A nanobody against a Chloroflexota RelE/ParE family toxin

The target was a RelE/ParE family toxin from a type II toxin-antitoxin system of Chloroflexota, possibly a single domain of the protein. The site spanned a helix near its N-terminus, a stretch of beta strand and the C-terminal loop.

Target sequence: MAFRDDLRQAFDLISHRPSVGAAATNVALPDVRRVYLGRIRYFIYYRVKPDQVEILALWHGNRGQNPEL

Starting nanobody: QVQLVESGGGLVQAGGSLRLSCAASGRTSSISTMGWFRQAQGKEREFVATILVEIDFTYYTNSVKGRFTISRDDATNTVYLQMNSLKPEDTAIYYCAAPGDKDGLLLSITKRFNYWGQGTQVTVSS

The predicted pose of the binder on its target:
Amino acid sequence: MAFRDDLRQAFDLISHRPSVGAAATNVALPDVRRVYLGRIRYFIYYRVKPDQVEILALWHGNRGQNPEL
Amino acid sequence: QVQLVESGGGLVQAGGSLRLSCAASGRTSSISTMGWFRQAQGKEREFVATILVEIDFTYYTNSVKGRFTISRDDATNTVYLQMNSLKPEDTAIYYCAAPGDKDGLLLSITKRFNYWGQGTQVTVSS
């Protein structure tokens, strides 16, 4: 299914290139980035830690509110 | 209201396997995500694995990837954690968790999970 495949590919990309996302200044938690997946219309919010990338939330792009991170 | 009950913990030798179960009851139709967290003595509770219920999508912390598998039985509202190749550092209390009725798919942020089970002890001896 395209949704599941797109998520997996995005997680892999973020893990290898954590700077690929834009800084997410629309959330309270510091050091959060987000990537938009246009085909499935989801944002992936993540945070880069010294020894790992932490995927925080999946947020549908048509929602009127930002995630509470 | 949602109640979560874990089972399947115990004592196992390093390299062994255990299967944890988390049975959800109550108003389960609002559950979008179920996950496993663990807390070793003296440490903060940490994310282990999450499953997005409707699309059967799984996400794991790096240290368990390839060894642990989260799965769900739709008929019984039960989530499992199959733990293979266990190491002493996997020793912890394992908690099943679900976010409340907030929308969004919360994967790893413990403070946003509202429902927690009582925990089940997993001890891995060398």

All structures and outcomes here were computed, not measured, with changes in binding reflecting how a structure prediction model judged each variant's interface. Numbering runs sequentially along each chain rather than following an antibody scheme. Each step edited the working design, the best nanobody up to that point.

Step 1 combined D103L, L105F, S108Y and I109M in CDR3, and predicted binding was reduced. Binder D103 had formed a salt bridge with target R63, while the other three had lined target I55, L56 and L58. The variant could not be placed reliably, so lost charge and added bulk could not be told apart as causes.

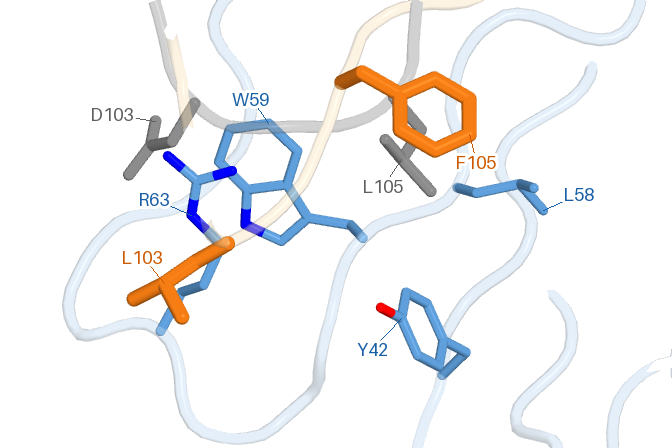
L105F and D103L near target Y42, L58, W59 and R63, with old side chains gray, new ones orange and target residues blue. Each close-up shows one of several predicted models, with close polar atoms joined by dashes; only those that persist from model to model count as bonds in the text.

Step 2 made I55W, D56T and F57L in CDR2 with D103W in CDR3, leaving predicted binding essentially unchanged. Binder W55 reached target M1 as well as F3, and L57 kept target L7, R8 and F11 but lost R4. Binder W103 traded the salt bridge for packing on target W59, P67 and E68. Gains and losses may have cancelled, and the edits were dropped.

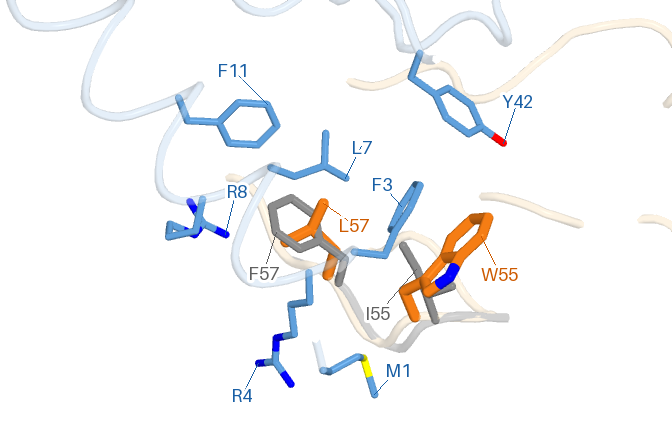
F57L and I55W beside target M1, F3, R4, L7, R8 and F11.

In step 3, Y59L was computed to be unfavorable. This CDR2 tyrosine had rested against target F11 and I55 and hydrogen-bonded to the latter's backbone. No dependable pose emerged for leucine, which lacks both the ring and the hydroxyl, so either could have mattered.

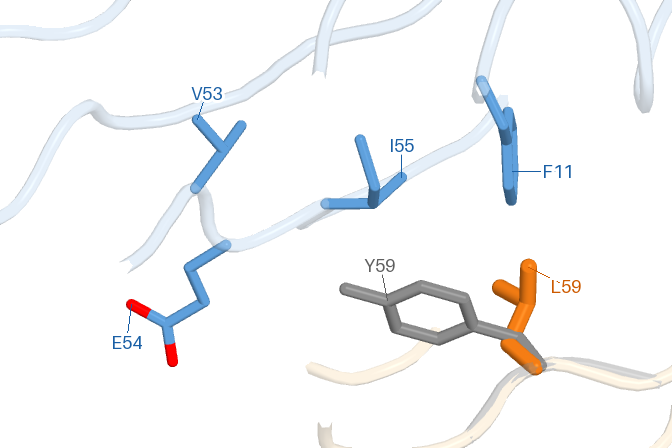
Y59L, laid onto the earlier design's pose, near target F11, V53, E54 and I55.

R112A, in step 4, was predicted to be neutral and was not kept. It removed a CDR3 salt bridge to target E68, while binder K111 picked up target L69 and binder F57 lost target R4. The charge pair apparently contributed little, or was easily compensated.

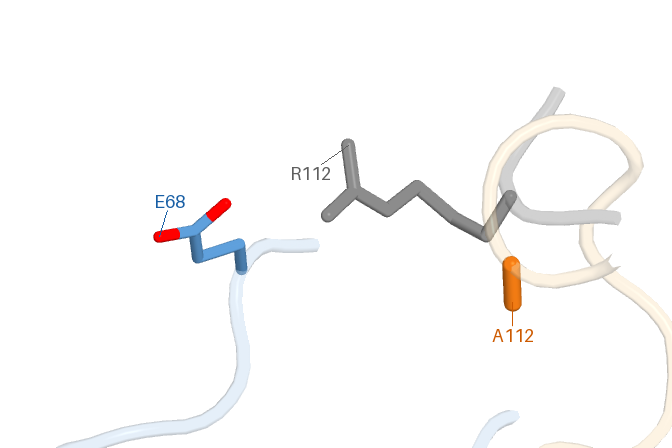
R112A opposite target E68.

Step 5 introduced D101S, I109G, T110S and R112M in CDR3, and predicted affinity increased. Binder G109 replaced packing on target L56 with a hydrogen bond between the backbones. M112 gave up the salt bridge to lie against target W59, P67 and E68, while binder positions 101 and 110 made no lasting contact before or after. Closer strand pairing and nonpolar packing were both plausible contributors. All four edits entered the working design.

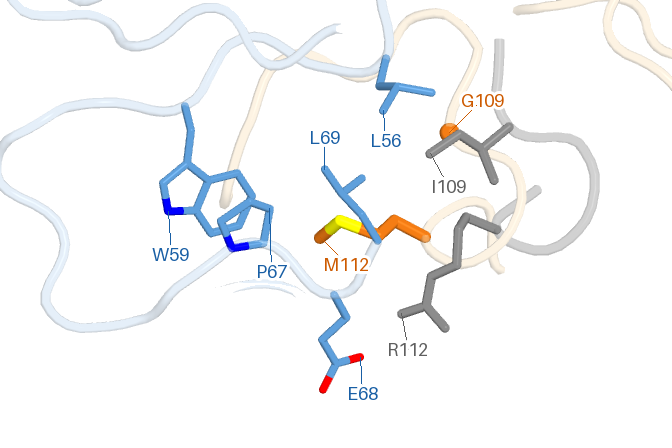
R112M and I109G with target L56, W59, P67, E68 and L69.

Step 6 tried S108L, which was predicted to impair binding. The serine had hydrogen-bonded to target E54 and to the backbone of target I55 and L56. Leucine left the pose uncertain, probably being too large and nonpolar for this closely paired spot.

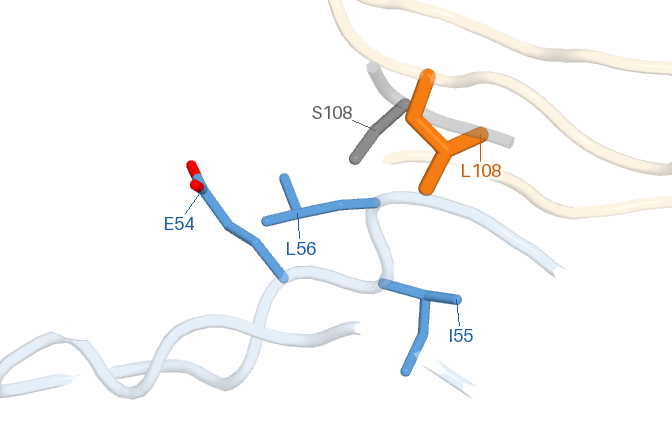
S108L beside target E54, I55 and L56.

The step 7 edits, F57W, D103W, L107F and M112R, were together predicted to be deleterious. Binder F57 had lain on the target helix and L107 against target F11, I55 and L58, so larger rings may have crowded them. The other edits removed the salt bridge to target R63 and the methionine's packing. With no reliable pose, the cause stayed open.

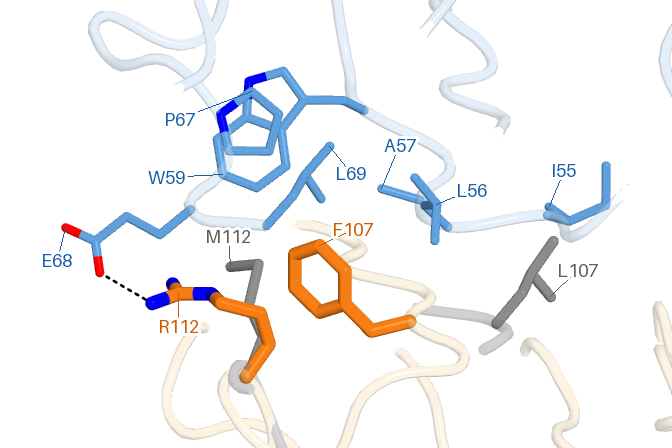
L107F and M112R near target I55, L56, A57, W59 and P67 to L69.

With F57T in step 8, predicted affinity decreased. The phenylalanine had covered target R4, L7, R8 and F11, and the variant had no well-defined placement. Since leucine had been tolerated among the step 2 edits, the helix seemed to need a sizeable hydrophobic partner, though not necessarily an aromatic one.

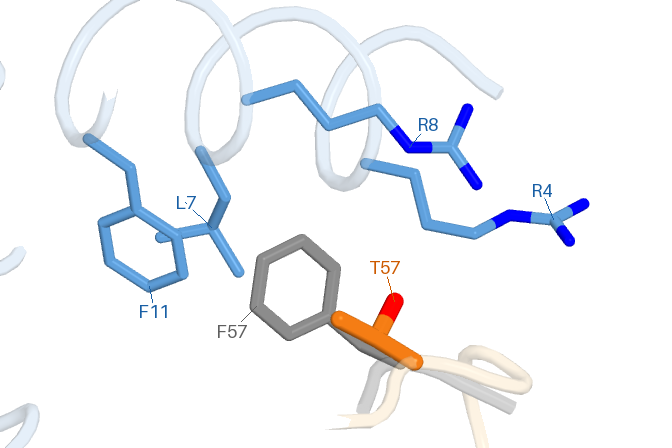
F57T facing target R4, L7, R8 and F11.

Step 9 brought together L52V, Y59D, L105I and L107V, a set computed to be unfavorable. Binder L52 had only grazed the target, but Y59, L105 and L107 had together covered target F3, F11, Y42, I55 and L58. A charge and altered branching could each have disturbed this hydrophobic surface, and the model offered no trustworthy pose to distinguish them.

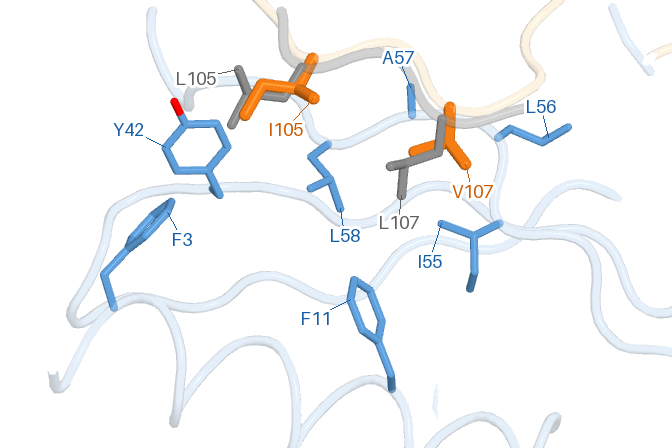
L107V and L105I among target F3, F11, Y42, I55, L56 and L58.

L106I, in step 10, was predicted to be beneficial and was carried forward. The CDR3 leucine had only brushed target L56 and A57, and isoleucine added a light touch on W59. Elsewhere, binder Y59 bonded to the backbone of target V53 and framework N62 engaged target Q52, while binder S108 lost its hydrogen bond to target E54. The effect may have been indirect, as beta-branched residues favor an extended backbone.

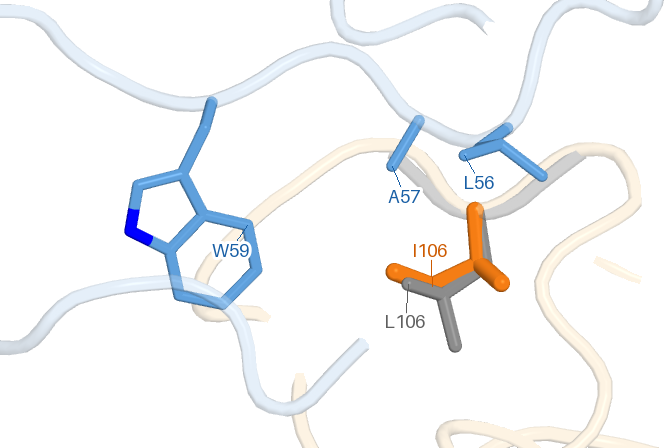
L106I next to target L56, A57 and W59.

Step 11 made S108T, and predicted binding was reduced. Threonine still bonded to the backbone of target I55 and L56, but its packing shifted from target E54 to I55 and its own backbone no longer paired with I55. Even an extra methyl group appeared to crowd the strand.

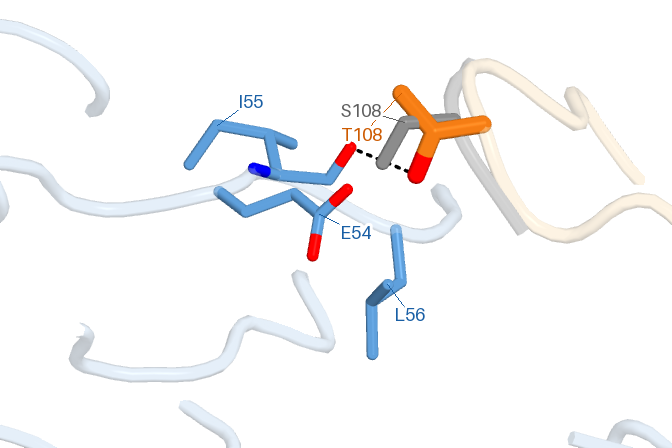
S108T against target E54, I55 and L56.

For M112L in step 12, predicted binding was improved, and the edit joined the working design. Leucine kept target W59, E68 and L69 but lost P67. Framework F47 gained target E54, and binder Y59 lost its bond to target V53. The contacts gave no clear explanation, though a less flexible side chain may have settled more easily.

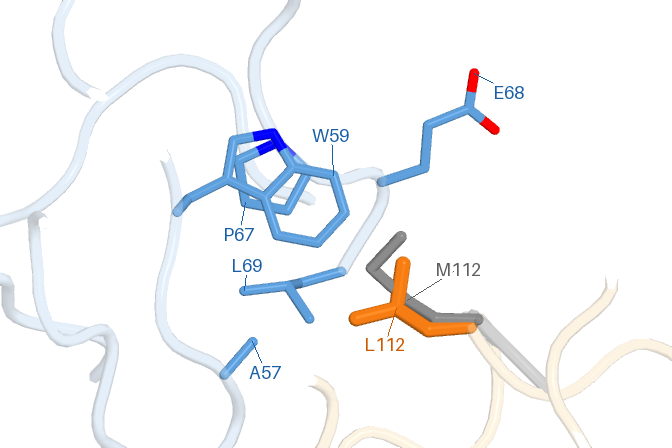
M112L with target A57, W59, P67, E68 and L69.

Step 13 tested L112A, and predicted affinity decreased. Alanine gave up target W59 and L69 and scarcely reached E68, and framework F47 lost target E54. Alanine had matched arginine in step 4, in an earlier background, which suggested that this position gained more from hydrophobic packing than from charge.

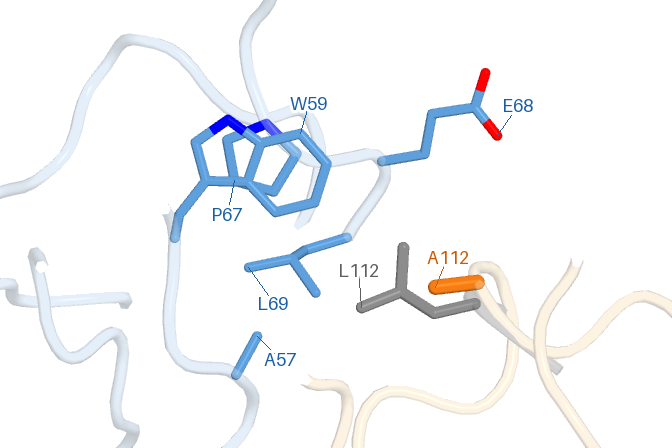
L112A near target A57, W59, P67, E68 and L69.

Step 14 paired T33S in CDR1 with P99A, G100A and K111A in CDR3, and was predicted to improve binding. The first three positions had no stable target contact before or after, and position 111 stayed marginal. However, binder D103 gained a backbone hydrogen bond with target H60, and binder I106 now packed on target W59. The loop may have reshaped, although no single edit could be credited. All four were kept.

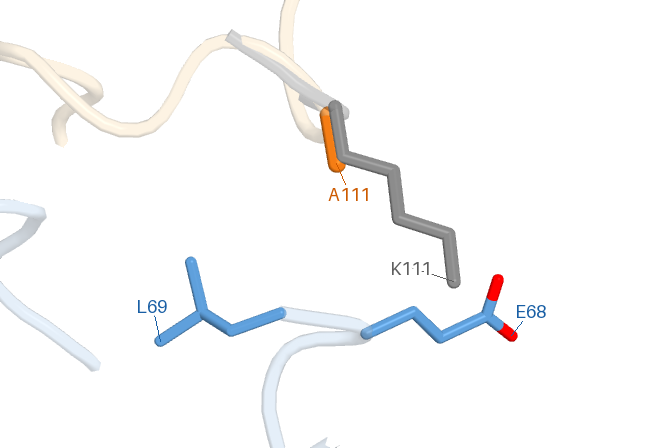
K111A beside target E68 and L69.

In step 15, F57Q, T58D, L105I and L112V were predicted to be strongly deleterious. Binder F57 and T58 had held the target helix, L105 had met target F3, Y42 and L58, and L112 had met the C-terminal loop. The pose became unreliable, perhaps because several anchors were disturbed at once.

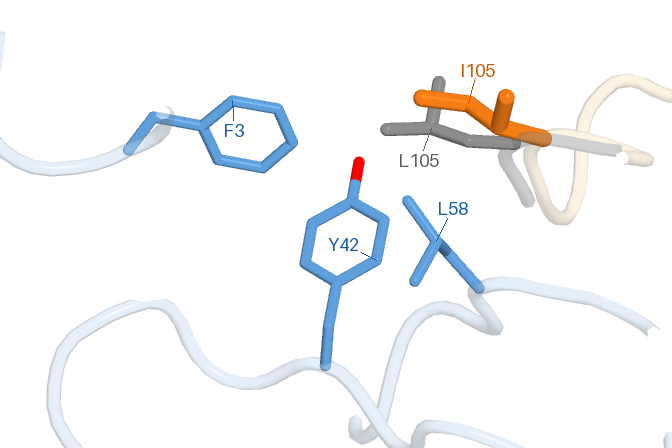
L105I near target F3, Y42 and L58.

Step 16 combined S101N, L105F, S108R and L112A, and was computed to be unfavorable. Binder N101 packed on target W59 and R108 formed a salt bridge with target E54, but the latter lost its bonds to target I55. Binder F105 lost target F3, and A112 retained only a glancing contact with target E68. The new contacts apparently did not offset these losses.

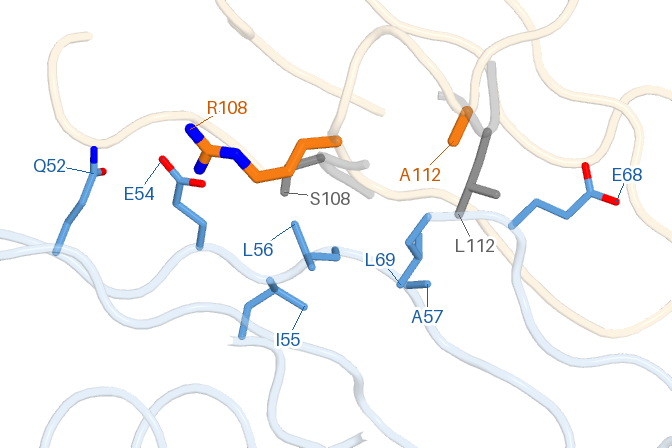
S108R and L112A with target Q52, E54, I55, L56, E68 and L69.

G109V, in step 17, was predicted to impair binding. Valine packed on target L56 and L69 but forfeited glycine's backbone bond to L56, and binder F47, T61 and L105 lost target E54, Q52 and Y42, respectively. Like the original isoleucine, it seemed to hold the backbones apart.

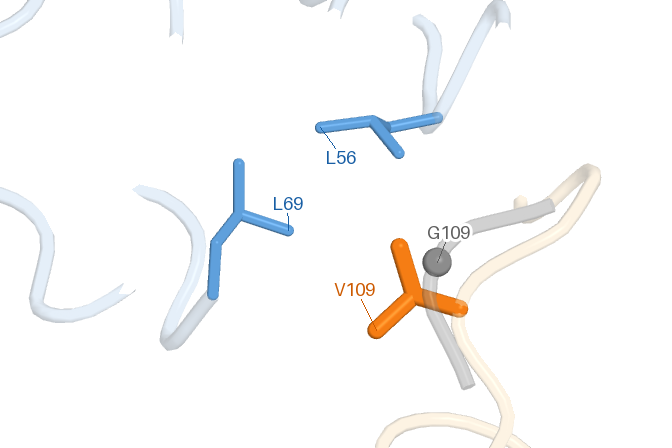
G109V facing target L56 and L69.

The best design overall came from step 14, with a confidently modelled interface and predicted binding far better than the start. It carried T33S, P99A, G100A, D101S, L106I, I109G, T110S, K111A and R112L.

Final nanobody: QVQLVESGGGLVQAGGSLRLSCAASGRTSSISSMGWFRQAQGKEREFVATILVEIDFTYYTNSVKGRFTISRDDATNTVYLQMNSLKPEDTAIYYCAAAASKDGLILSGSALFNYWGQGTQVTVSS

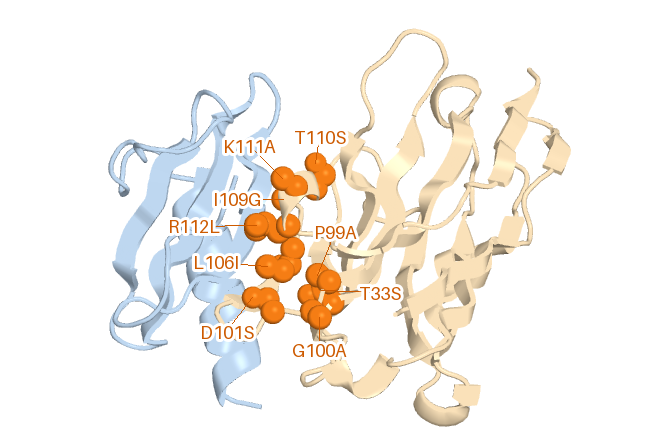
The final complex, with the target pale blue, the binder pale orange and side chains that differ from the start as orange spheres.

The predictions favored a CDR3 that paired its backbone with the target from I55 to H60, using serine at binder 108, glycine at 109 and isoleucine at 106. Beside that strand, they favored a sizeable hydrophobic residue at binder 57 for the target helix, tyrosine at 59 for target F11 and I55, and leucine at 112 for the C-terminal loop. Leucines at binder 105 and 107 covered the hydrophobic surface between helix and strand, though they were only ever changed alongside other residues. The predictions disfavored bulk at binder 108 or 109, small side chains at 57 or 112 and loss of the tyrosine at 59, and gave little sign that salt bridges could stand in for packing and backbone pairing.